Nanobody design against a Deinococcus rhodanese domain

The target is a rhodanese domain-containing protein from Deinococcus sp. Leaf326, possibly one domain of a longer chain. Its site combines strands, loops and the C-terminal helix.

Target sequence: MPGLTLVDLRADDDRGAAPLIAPGARQVLTLTLDEIEDGTHGLTPAAGSMVVVCERGARSQLAARYLRADGLDAQAWPGGWDSFAAALKDS

Starting nanobody: QVQLVESGGGLVQPRGSLRLSCAASGFTGRILLMSWYRQAPGKEREMVSTILLEGDGTNYSDSVKGRFTISRDNAKNTVYLHMNSLKPEDTAVYYCNAVSLYVSPWGQGTQVTVSS

The two are predicted to dock like this:
Amino acid sequence: MPGLTLVDLRADDDRGAAPLIAPGARQVLTLTLDEIEDGTHGLTPAAGSMVVVCERGARSQLAARYLRADGLDAQAWPGGWDSFAAALKDS
Amino acid sequence: QVQLVESGGGLVQPRGSLRLSCAASGFTGRILLMSWYRQAPGKEREMVSTILLEGDGTNYSDSVKGRFTISRDNAKNTVYLHMNSLKPEDTAVYYCNAVSLYVSPWGQGTQVTVSS
Repeated sequence: MPGLTLVDLRADDDRGAAPLIAPGARQVLTLTLDEIEDGTHGLTPAAGSMVVVCERGARSQLAARYLRADGLDAQAWPGGWDSFAAALKDS
Repeated sequence: QVQLVESGGGLVQPRGSLRLSCAASGFTGRILLMSWYRQAPGKEREMVSTILLEGDGTNYSDSVKGRFTISRDNAKNTVYLHMNSLKPEDTAVYYCNAVSLYVSPWGQGTQVTVSS
């Protein structure tokens, strides 16, 4: 069954304090903007559709643009973690 | 089956206005957000605007701020892109996207052409 790949760009401390748990998602990956910008992320189209989230939203927009330039189906969550977490609770 | 039904594209004169619509149906689970992207010939697909379907939240690319407005009608699972003050550089195929935890499909796109 397909599902979204969620890409969490948040720093270790933020992820530890508020883990991304989404049992309906295909997978949750941790990457950094540097890995994505450098093309060392290792993702292929087999990852499916991706949503990128970060603490404030700005880095996610840039990361999603780089992933799309690599031929991947990626987009950024438009806000930060708080809005994303709230949306997940209601899922 | 999941569907995104787009409408409203067409040919318009510069400084004109156009409204795009995208209706979503058939989703399992809640739709978290809906977005408009666009792709002009020879360019990468870019985000135009995104709206949360729960709570308050919109986002716009810098190139469209002040000219485009995204809105929603949750009773219909539909979002709209109100485009004003259109410029030739807005010419592109506009794509609707919807995101849930299970799927994130794209529409087939609708052409917007702003004549010079």

All structures and binding changes here are computational predictions, not observations. Numbering is sequential along each chain, not an antibody scheme. Swaps are always in the nanobody, and each trial is compared with the best design so far, called the template.

At the start, CDR1 reaches the target's Trp77, Ala87 and Asp90, CDR2 lies over its Trp77 and Pro78, and CDR3 meets its Gly3, Leu4, Gln75 and Leu88.

1. How do asparagine in place of Leu101 and tyrosine in place of Ser104, both in CDR3, look for binding? Poor: predicted binding deteriorates. Leu101 hydrogen-bonds backbone to backbone with target Leu4 and rests against target Leu88, while Ser104 only grazes the surface. The variant has no reliable placement. Lost hydrophobic contact or added bulk could be responsible.

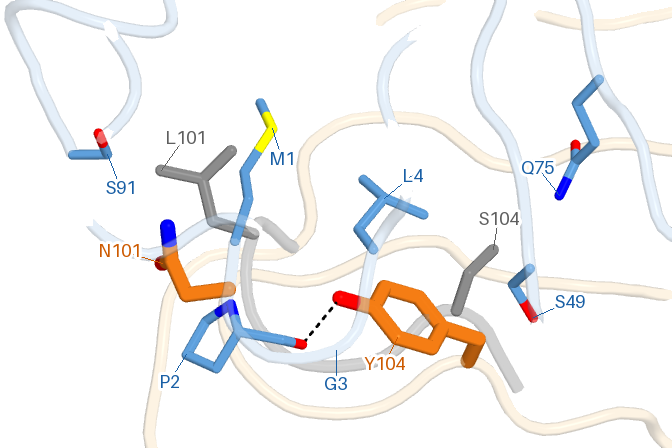
Asn101 and Tyr104 near target Gly3, Leu4, Ser49 and Gln75, with old side chains gray, new ones orange and target residues blue. Here and below, any dashes link polar atoms that lie close in one sampled model; the text goes by what most predictions agree on, which may be fewer bonds.

2. What do arginine in place of Leu33 and alanine in place of Asn97 do to the bound state? They greatly destabilise it in the model. Leu33 in CDR1 touches target Trp77, and Asn97 in CDR3 hydrogen-bonds to target Gln75. The variant's position is uncertain, but it puts charge at a nonpolar contact and removes a hydrogen-bonding group.

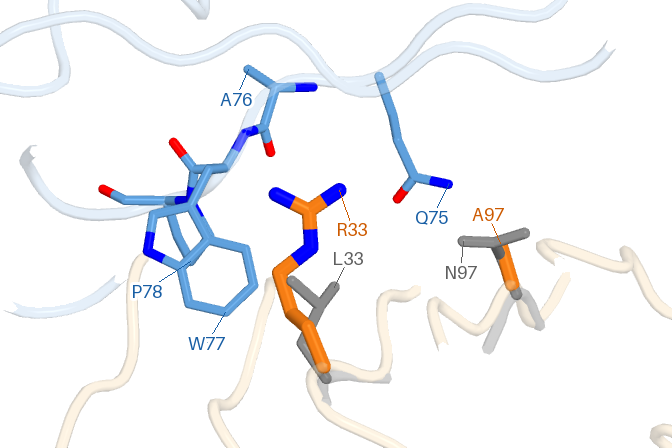
Arg33 and Ala97, laid onto the template's pose, with target Gln75, Trp77 and Pro78.

3. With tyrosine in place of Thr50 and threonine in place of Leu52, which binds more strongly, variant or template? Neither; they are predicted to be about equivalent. In CDR2, Tyr50 keeps the contact with target Pro78 and adds Gly79, while Thr52 loses leucine's hold on target Trp77 and Pro78. Gains and losses may cancel, and the template stays.

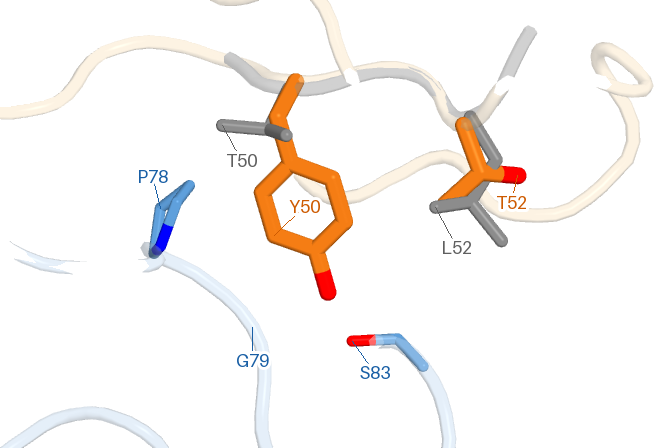
Tyr50 and Thr52 with target Pro78, Gly79 and Ser83, the old binder laid onto the new pose.

4. Do proline in place of Glu54 and serine in place of Asp56 damage binding? They don't; predicted binding is about the same. Neither original CDR2 residue touches the target steadily. Pro54 reaches target Ala87 and Ser56 stays clear, so both acids appear dispensable, but the swaps are not kept.

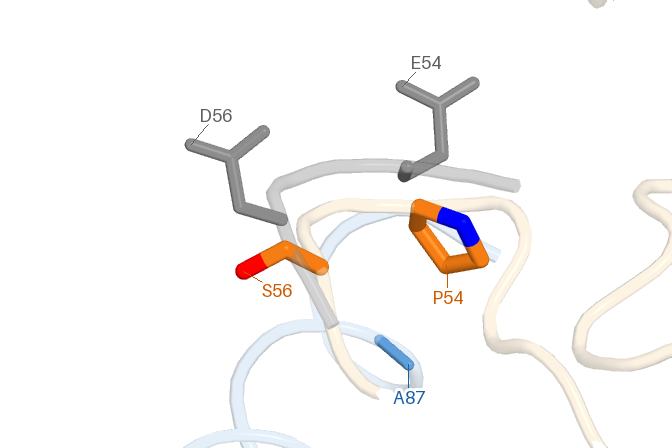
Pro54 and Ser56 with target Ala87.

5. How do aspartate in place of Val99 and asparagine in place of Leu101 look? Very poor: computed binding falls sharply. These CDR3 residues supply nonpolar contacts with target Leu4 and Leu88 respectively, and the variant finds no dependable fit. Burying aspartate's charge could be costly, though Asn101 may share the blame.

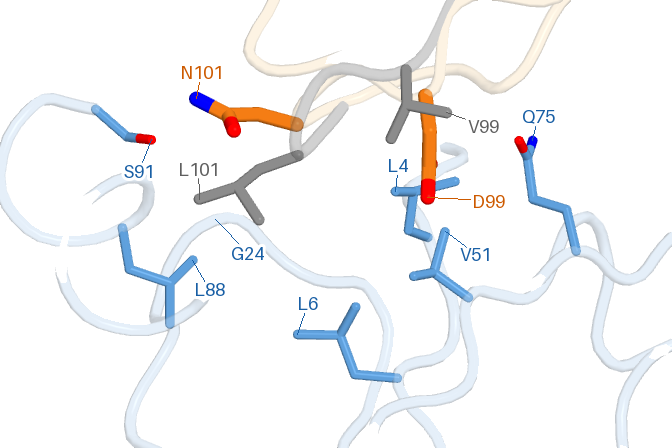
Asp99 and Asn101, laid onto the template's pose, with target Leu4, Val51 and Leu88.

6. How do leucine in place of Val99 and tyrosine in place of Ser104 affect the bound state? It is predicted to be less stable. Both swaps enlarge side chains near target Leu4, and the model cannot place the variant with certainty. Crowding is plausible, especially as Tyr104 also features in trial 1.

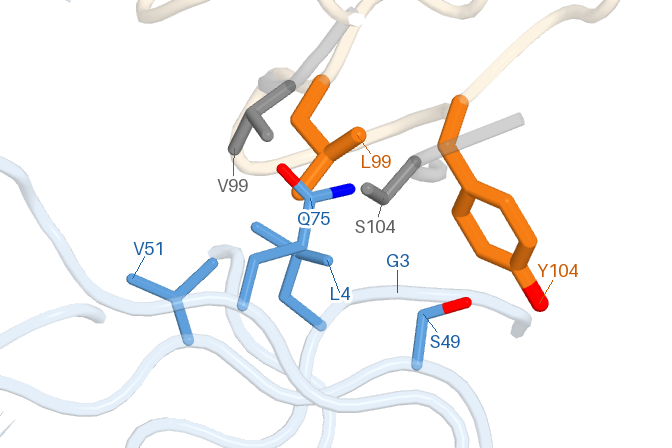
Leu99 and Tyr104 with target Leu4, Ser49, Val51 and Gln75.

7. Given aspartate in place of Leu52 and leucine in place of Tyr102, which design binds more strongly? The variant, by prediction, and it becomes the template. Asp52 retains leucine's contacts with target Trp77 and Pro78. Leu102 in CDR3 loses tyrosine's backbone hydrogen bond to target Gly3 and only skims that loop. Nearby, Leu33 gains target Pro78 and Leu101 gains target Gly24, while Leu32 leaves target Trp77. The swapped residues' own contacts do not explain the improvement.

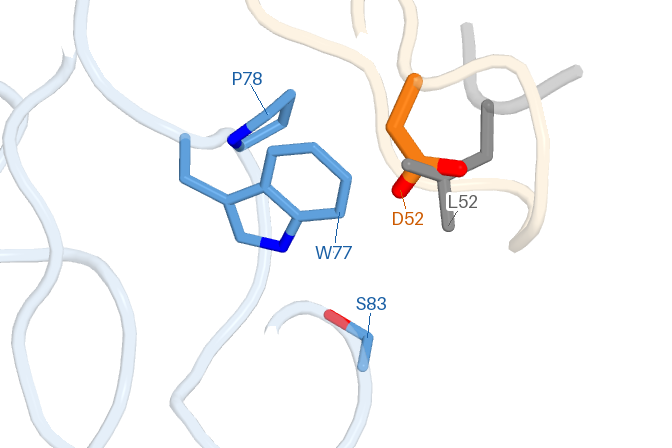
Asp52 in place of leucine, with target Trp77, Pro78 and Ser83.

8. Do phenylalanine in place of Leu33 and valine in place of Leu102 harm binding? They do; predicted binding suffers badly. Leu33 nestles among target Val51, Trp77 and Pro78, whereas Leu102 makes only glancing contact. No clear pose emerges, perhaps because a rigid ring is too large for the space at 33.

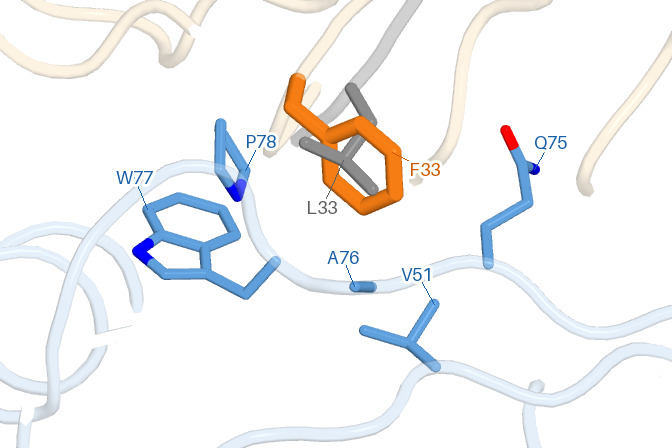
Phe33 in place of leucine, with target Val51, Gln75, Trp77 and Pro78.

9. What is the outlook with methionine in place of Arg30 and glutamine in place of Leu101? Poor: modelled binding is far weaker. Arg30 in CDR1 lies along target Asp90 and Ser91, and Leu101 against target Gly24, Ala25 and Leu88. The variant's placement is doubtful. It gives up both a positive charge beside an acid and a hydrophobic anchor.

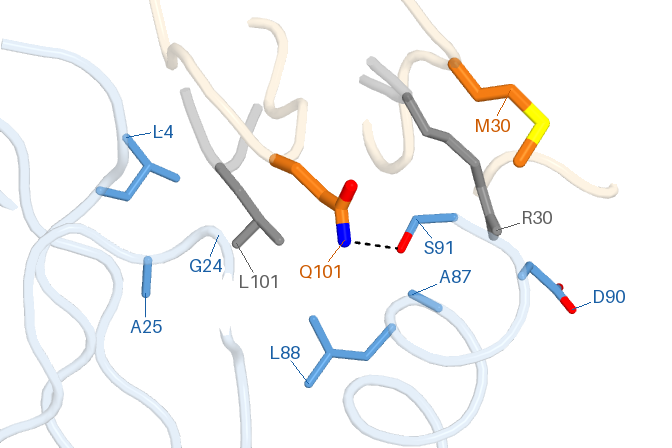
Met30 and Gln101 with target Gly24, Ala25, Leu88, Asp90 and Ser91.

10. What becomes of the bound state with valine in place of Leu32 and isoleucine in place of Glu54? It is strongly destabilised in the prediction. Leu32 in CDR1 meets Ala87 and Leu88 on the target's helix, which Glu54 only brushes. With no trustworthy pose, one guess is that the shorter valine cannot reach; isoleucine may also fit poorly.

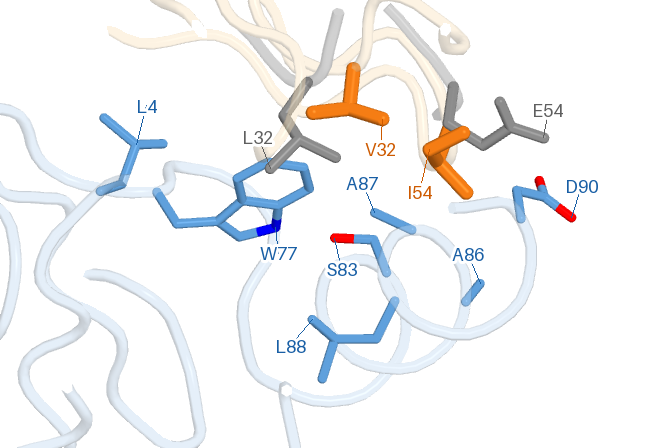
Val32 and Ile54 with target Trp77, Ala86, Ala87 and Leu88.

11. With glutamate in place of Arg30 and aspartate in place of Gly57, which design binds better? The template, by a wide predicted margin. Glu30 loses target Asp90, plausibly through charge repulsion, and the nanobody shifts. Asp57 in CDR2 gains a hydrogen bond to target Ser83, and framework Glu44 a salt bridge to target Arg65, but contacts with target Gln75 and Trp77 are disrupted.

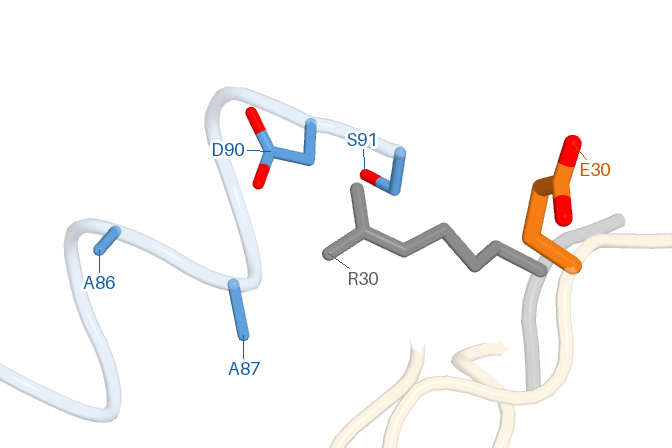
Glu30 in place of arginine, with target Ala87, Asp90 and Ser91.

12. Do phenylalanine in place of Glu54 and asparagine in place of Ser104 damage binding? They don't; predicted binding improves, and both enter the template. Where glutamate hardly reaches the target, Phe54 spreads across its Trp77, Ser83, Ala86 and Ala87. Asn104 exchanges serine's hydrogen bond to target Ser49 for simple contact. Covering a largely nonpolar patch is a plausible benefit, although neither swap is tested alone.

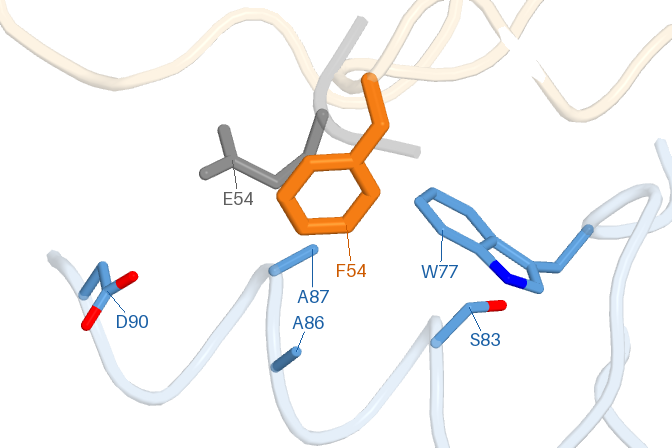
Phe54 in place of glutamate, with target Trp77, Ser83, Ala86 and Ala87.

13. How do valine in place of Thr50 and asparagine in place of Val99 look for binding? Very promising: predicted binding improves greatly, and both are carried forward. Threonine by now only grazes the target, whereas the similarly shaped, nonpolar valine settles against its Gln75 and Pro78. Position 99 moves from target Leu4 to Val51. Leu33 gains target Gln75 as Tyr37 and Asn97 let go of it. Closer packing may outweigh Asn97's lost hydrogen bond, but the credit belongs to the pair.

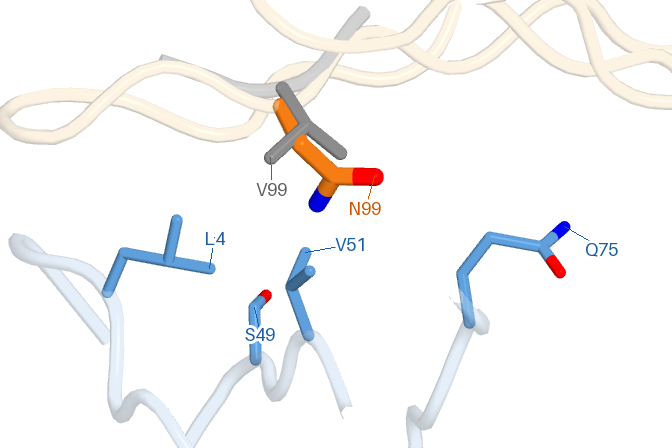
Asn99 in place of valine, with target Leu4, Ser49, Val51 and Gln75.

14. How does the bound state respond to threonine in place of Val50 and phenylalanine in place of Leu102? It is computed to be much less stable. Thr50 hydrogen-bonds to target Gln75 but loses Pro78, and Leu33 parts from target Gln75. Phe102 keeps the backbone bond to target Gly3, which the template has regained, and adds target Gly24. Nonpolar contact at 50 may matter more than a hydrogen bond, though phenylalanine could contribute.

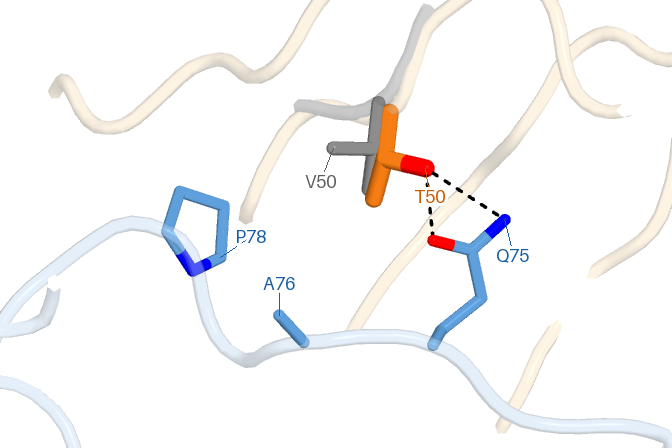
Thr50 in place of valine, with target Gln75, Ala76 and Pro78.

15. Given tryptophan in place of Asp52 and serine in place of Leu101, which design binds more strongly? The template is predicted to be far stronger, and the variant has no settled pose. Tryptophan may crowd target Trp77 and Pro78, where aspartate fits, while serine is probably too small to fill leucine's place beside target Leu88.

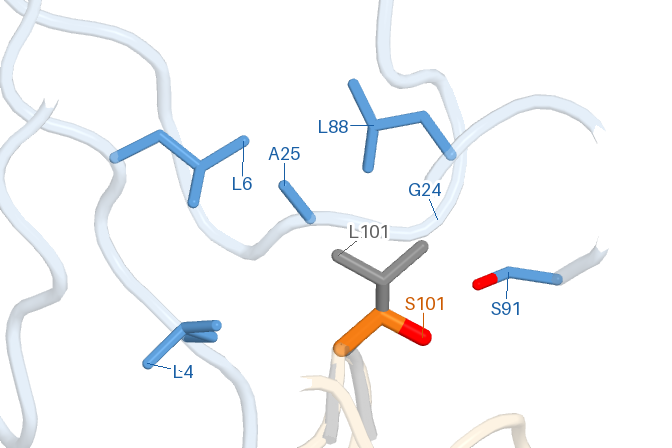
Ser101, laid onto the template's pose, with target Leu4, Gly24, Ala25 and Leu88.

16. Do arginine in place of Leu32 and alanine in place of Phe54 hurt binding? They do, severely, in the model. Both original residues touch target Ala87, and Phe54 also covers target Trp77, Ser83 and Ala86. The variant cannot be placed reliably. Adding charge and removing the ring probably leave this patch poorly covered.

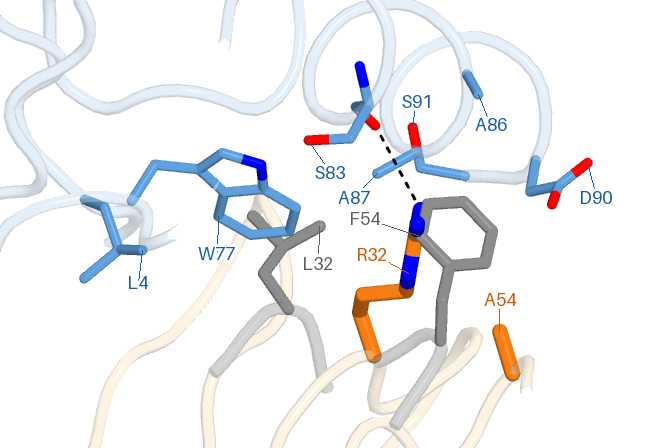
Arg32 and Ala54 with target Trp77, Ser83, Ala86 and Ala87.

17. How do threonine in place of Leu101 and isoleucine in place of Leu102 look? Very poor: expected binding drops steeply. The two leucines form backbone hydrogen bonds with target Leu4 and Gly3 respectively, and the variant's pose is unresolved. As with other polar swaps at 101, lost hydrophobic contact is a likely factor.

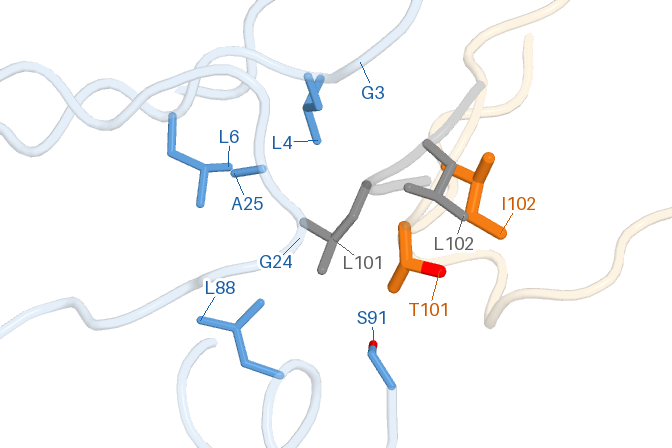
Thr101 and Ile102, laid onto the template's pose, with target Gly3, Leu4, Gly24 and Leu88.

18. What do glutamine in place of Asn59 and glutamine in place of Leu101 do to the bound state? They markedly destabilise the predicted complex. Gln59 in CDR2 loses asparagine's hydrogen bond to target Gln61. Gln101 keeps its backbone bond to target Leu4 and adds bonds to the backbone of target Gly24 and Ala25, but leaves target Leu88. Val50 loses its contacts too. The new hydrogen bonds apparently cannot compensate.

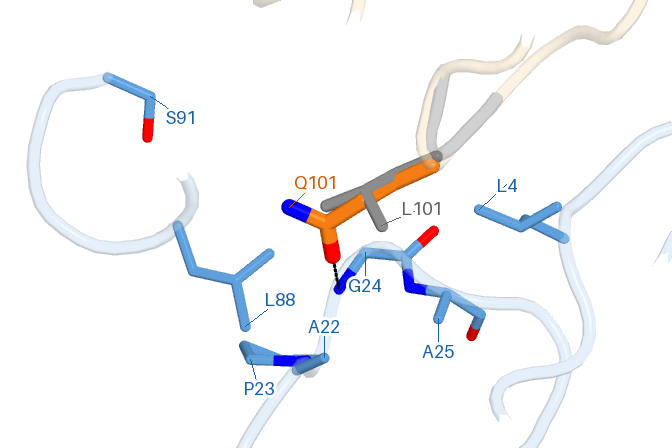
Gln101 in place of leucine, with target Leu4, Gly24, Ala25 and Leu88.

19. With tyrosine in place of Phe54 and valine in place of Leu102, which design binds better? Neither; the predictions are about level, so the template stays. Tyr54 retains only target Ala87, suggesting that phenylalanine's wider coverage is not essential. Val102 preserves the backbone bond to target Gly3. Its tolerance here points toward Phe33 as the problem in trial 8.

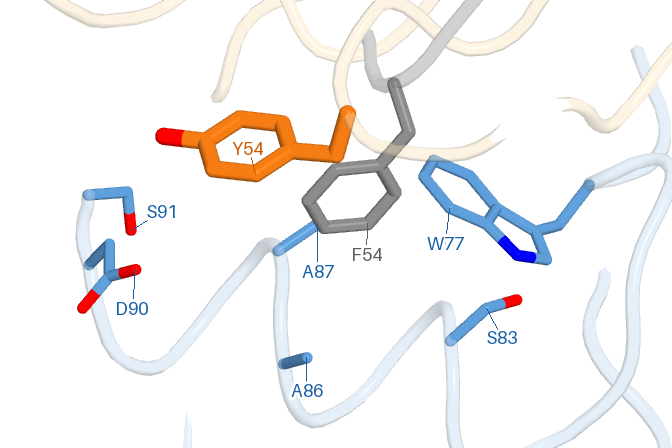
Tyr54 in place of phenylalanine, with target Trp77, Ser83, Ala86 and Ala87.

The best design is that of trial 13, predicted to bind far better than the start, with a confidently modelled interface. It carries Val50, Asp52, Phe54, Asn99, Leu102 and Asn104.

Final nanobody: QVQLVESGGGLVQPRGSLRLSCAASGFTGRILLMSWYRQAPGKEREMVSVIDLFGDGTNYSDSVKGRFTISRDNAKNTVYLHMNSLKPEDTAVYYCNANSLLVNPWGQGTQVTVSS

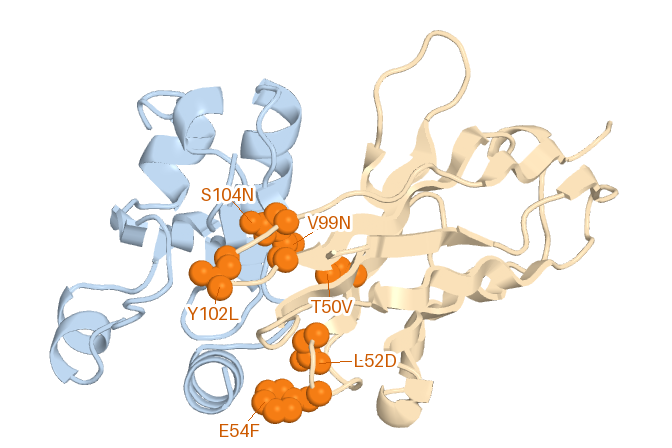
The final complex, target pale blue and nanobody pale orange, with side chains that differ from the start as orange spheres.

What does this target want? Because swaps come in pairs, single-position preferences remain inferences. The predictions favor nonpolar cover around the target's Trp77, Pro78 and Ala87: leucines at nanobody positions 32 and 33, valine at 50, and phenylalanine or tyrosine at 54. Aspartate suits 52. Arg30 supplies a salt bridge to target Asp90, while Ser35 and Asn59 hydrogen-bond to target Gln75 and Gln61 respectively.

In CDR3, the predictions favor backbone pairing with target Gly3 and Leu4, leucine at 101 against target Leu88, leucine or valine at 102, and neutral asparagines at 99 and 104. They argue against polar residues at 101, losing the positive charge at 30, arginine at 32 or 33, aspartate at 99, and large rings at 33, 52 or 104. Extra hydrogen bonds look like a poor exchange for nonpolar contact.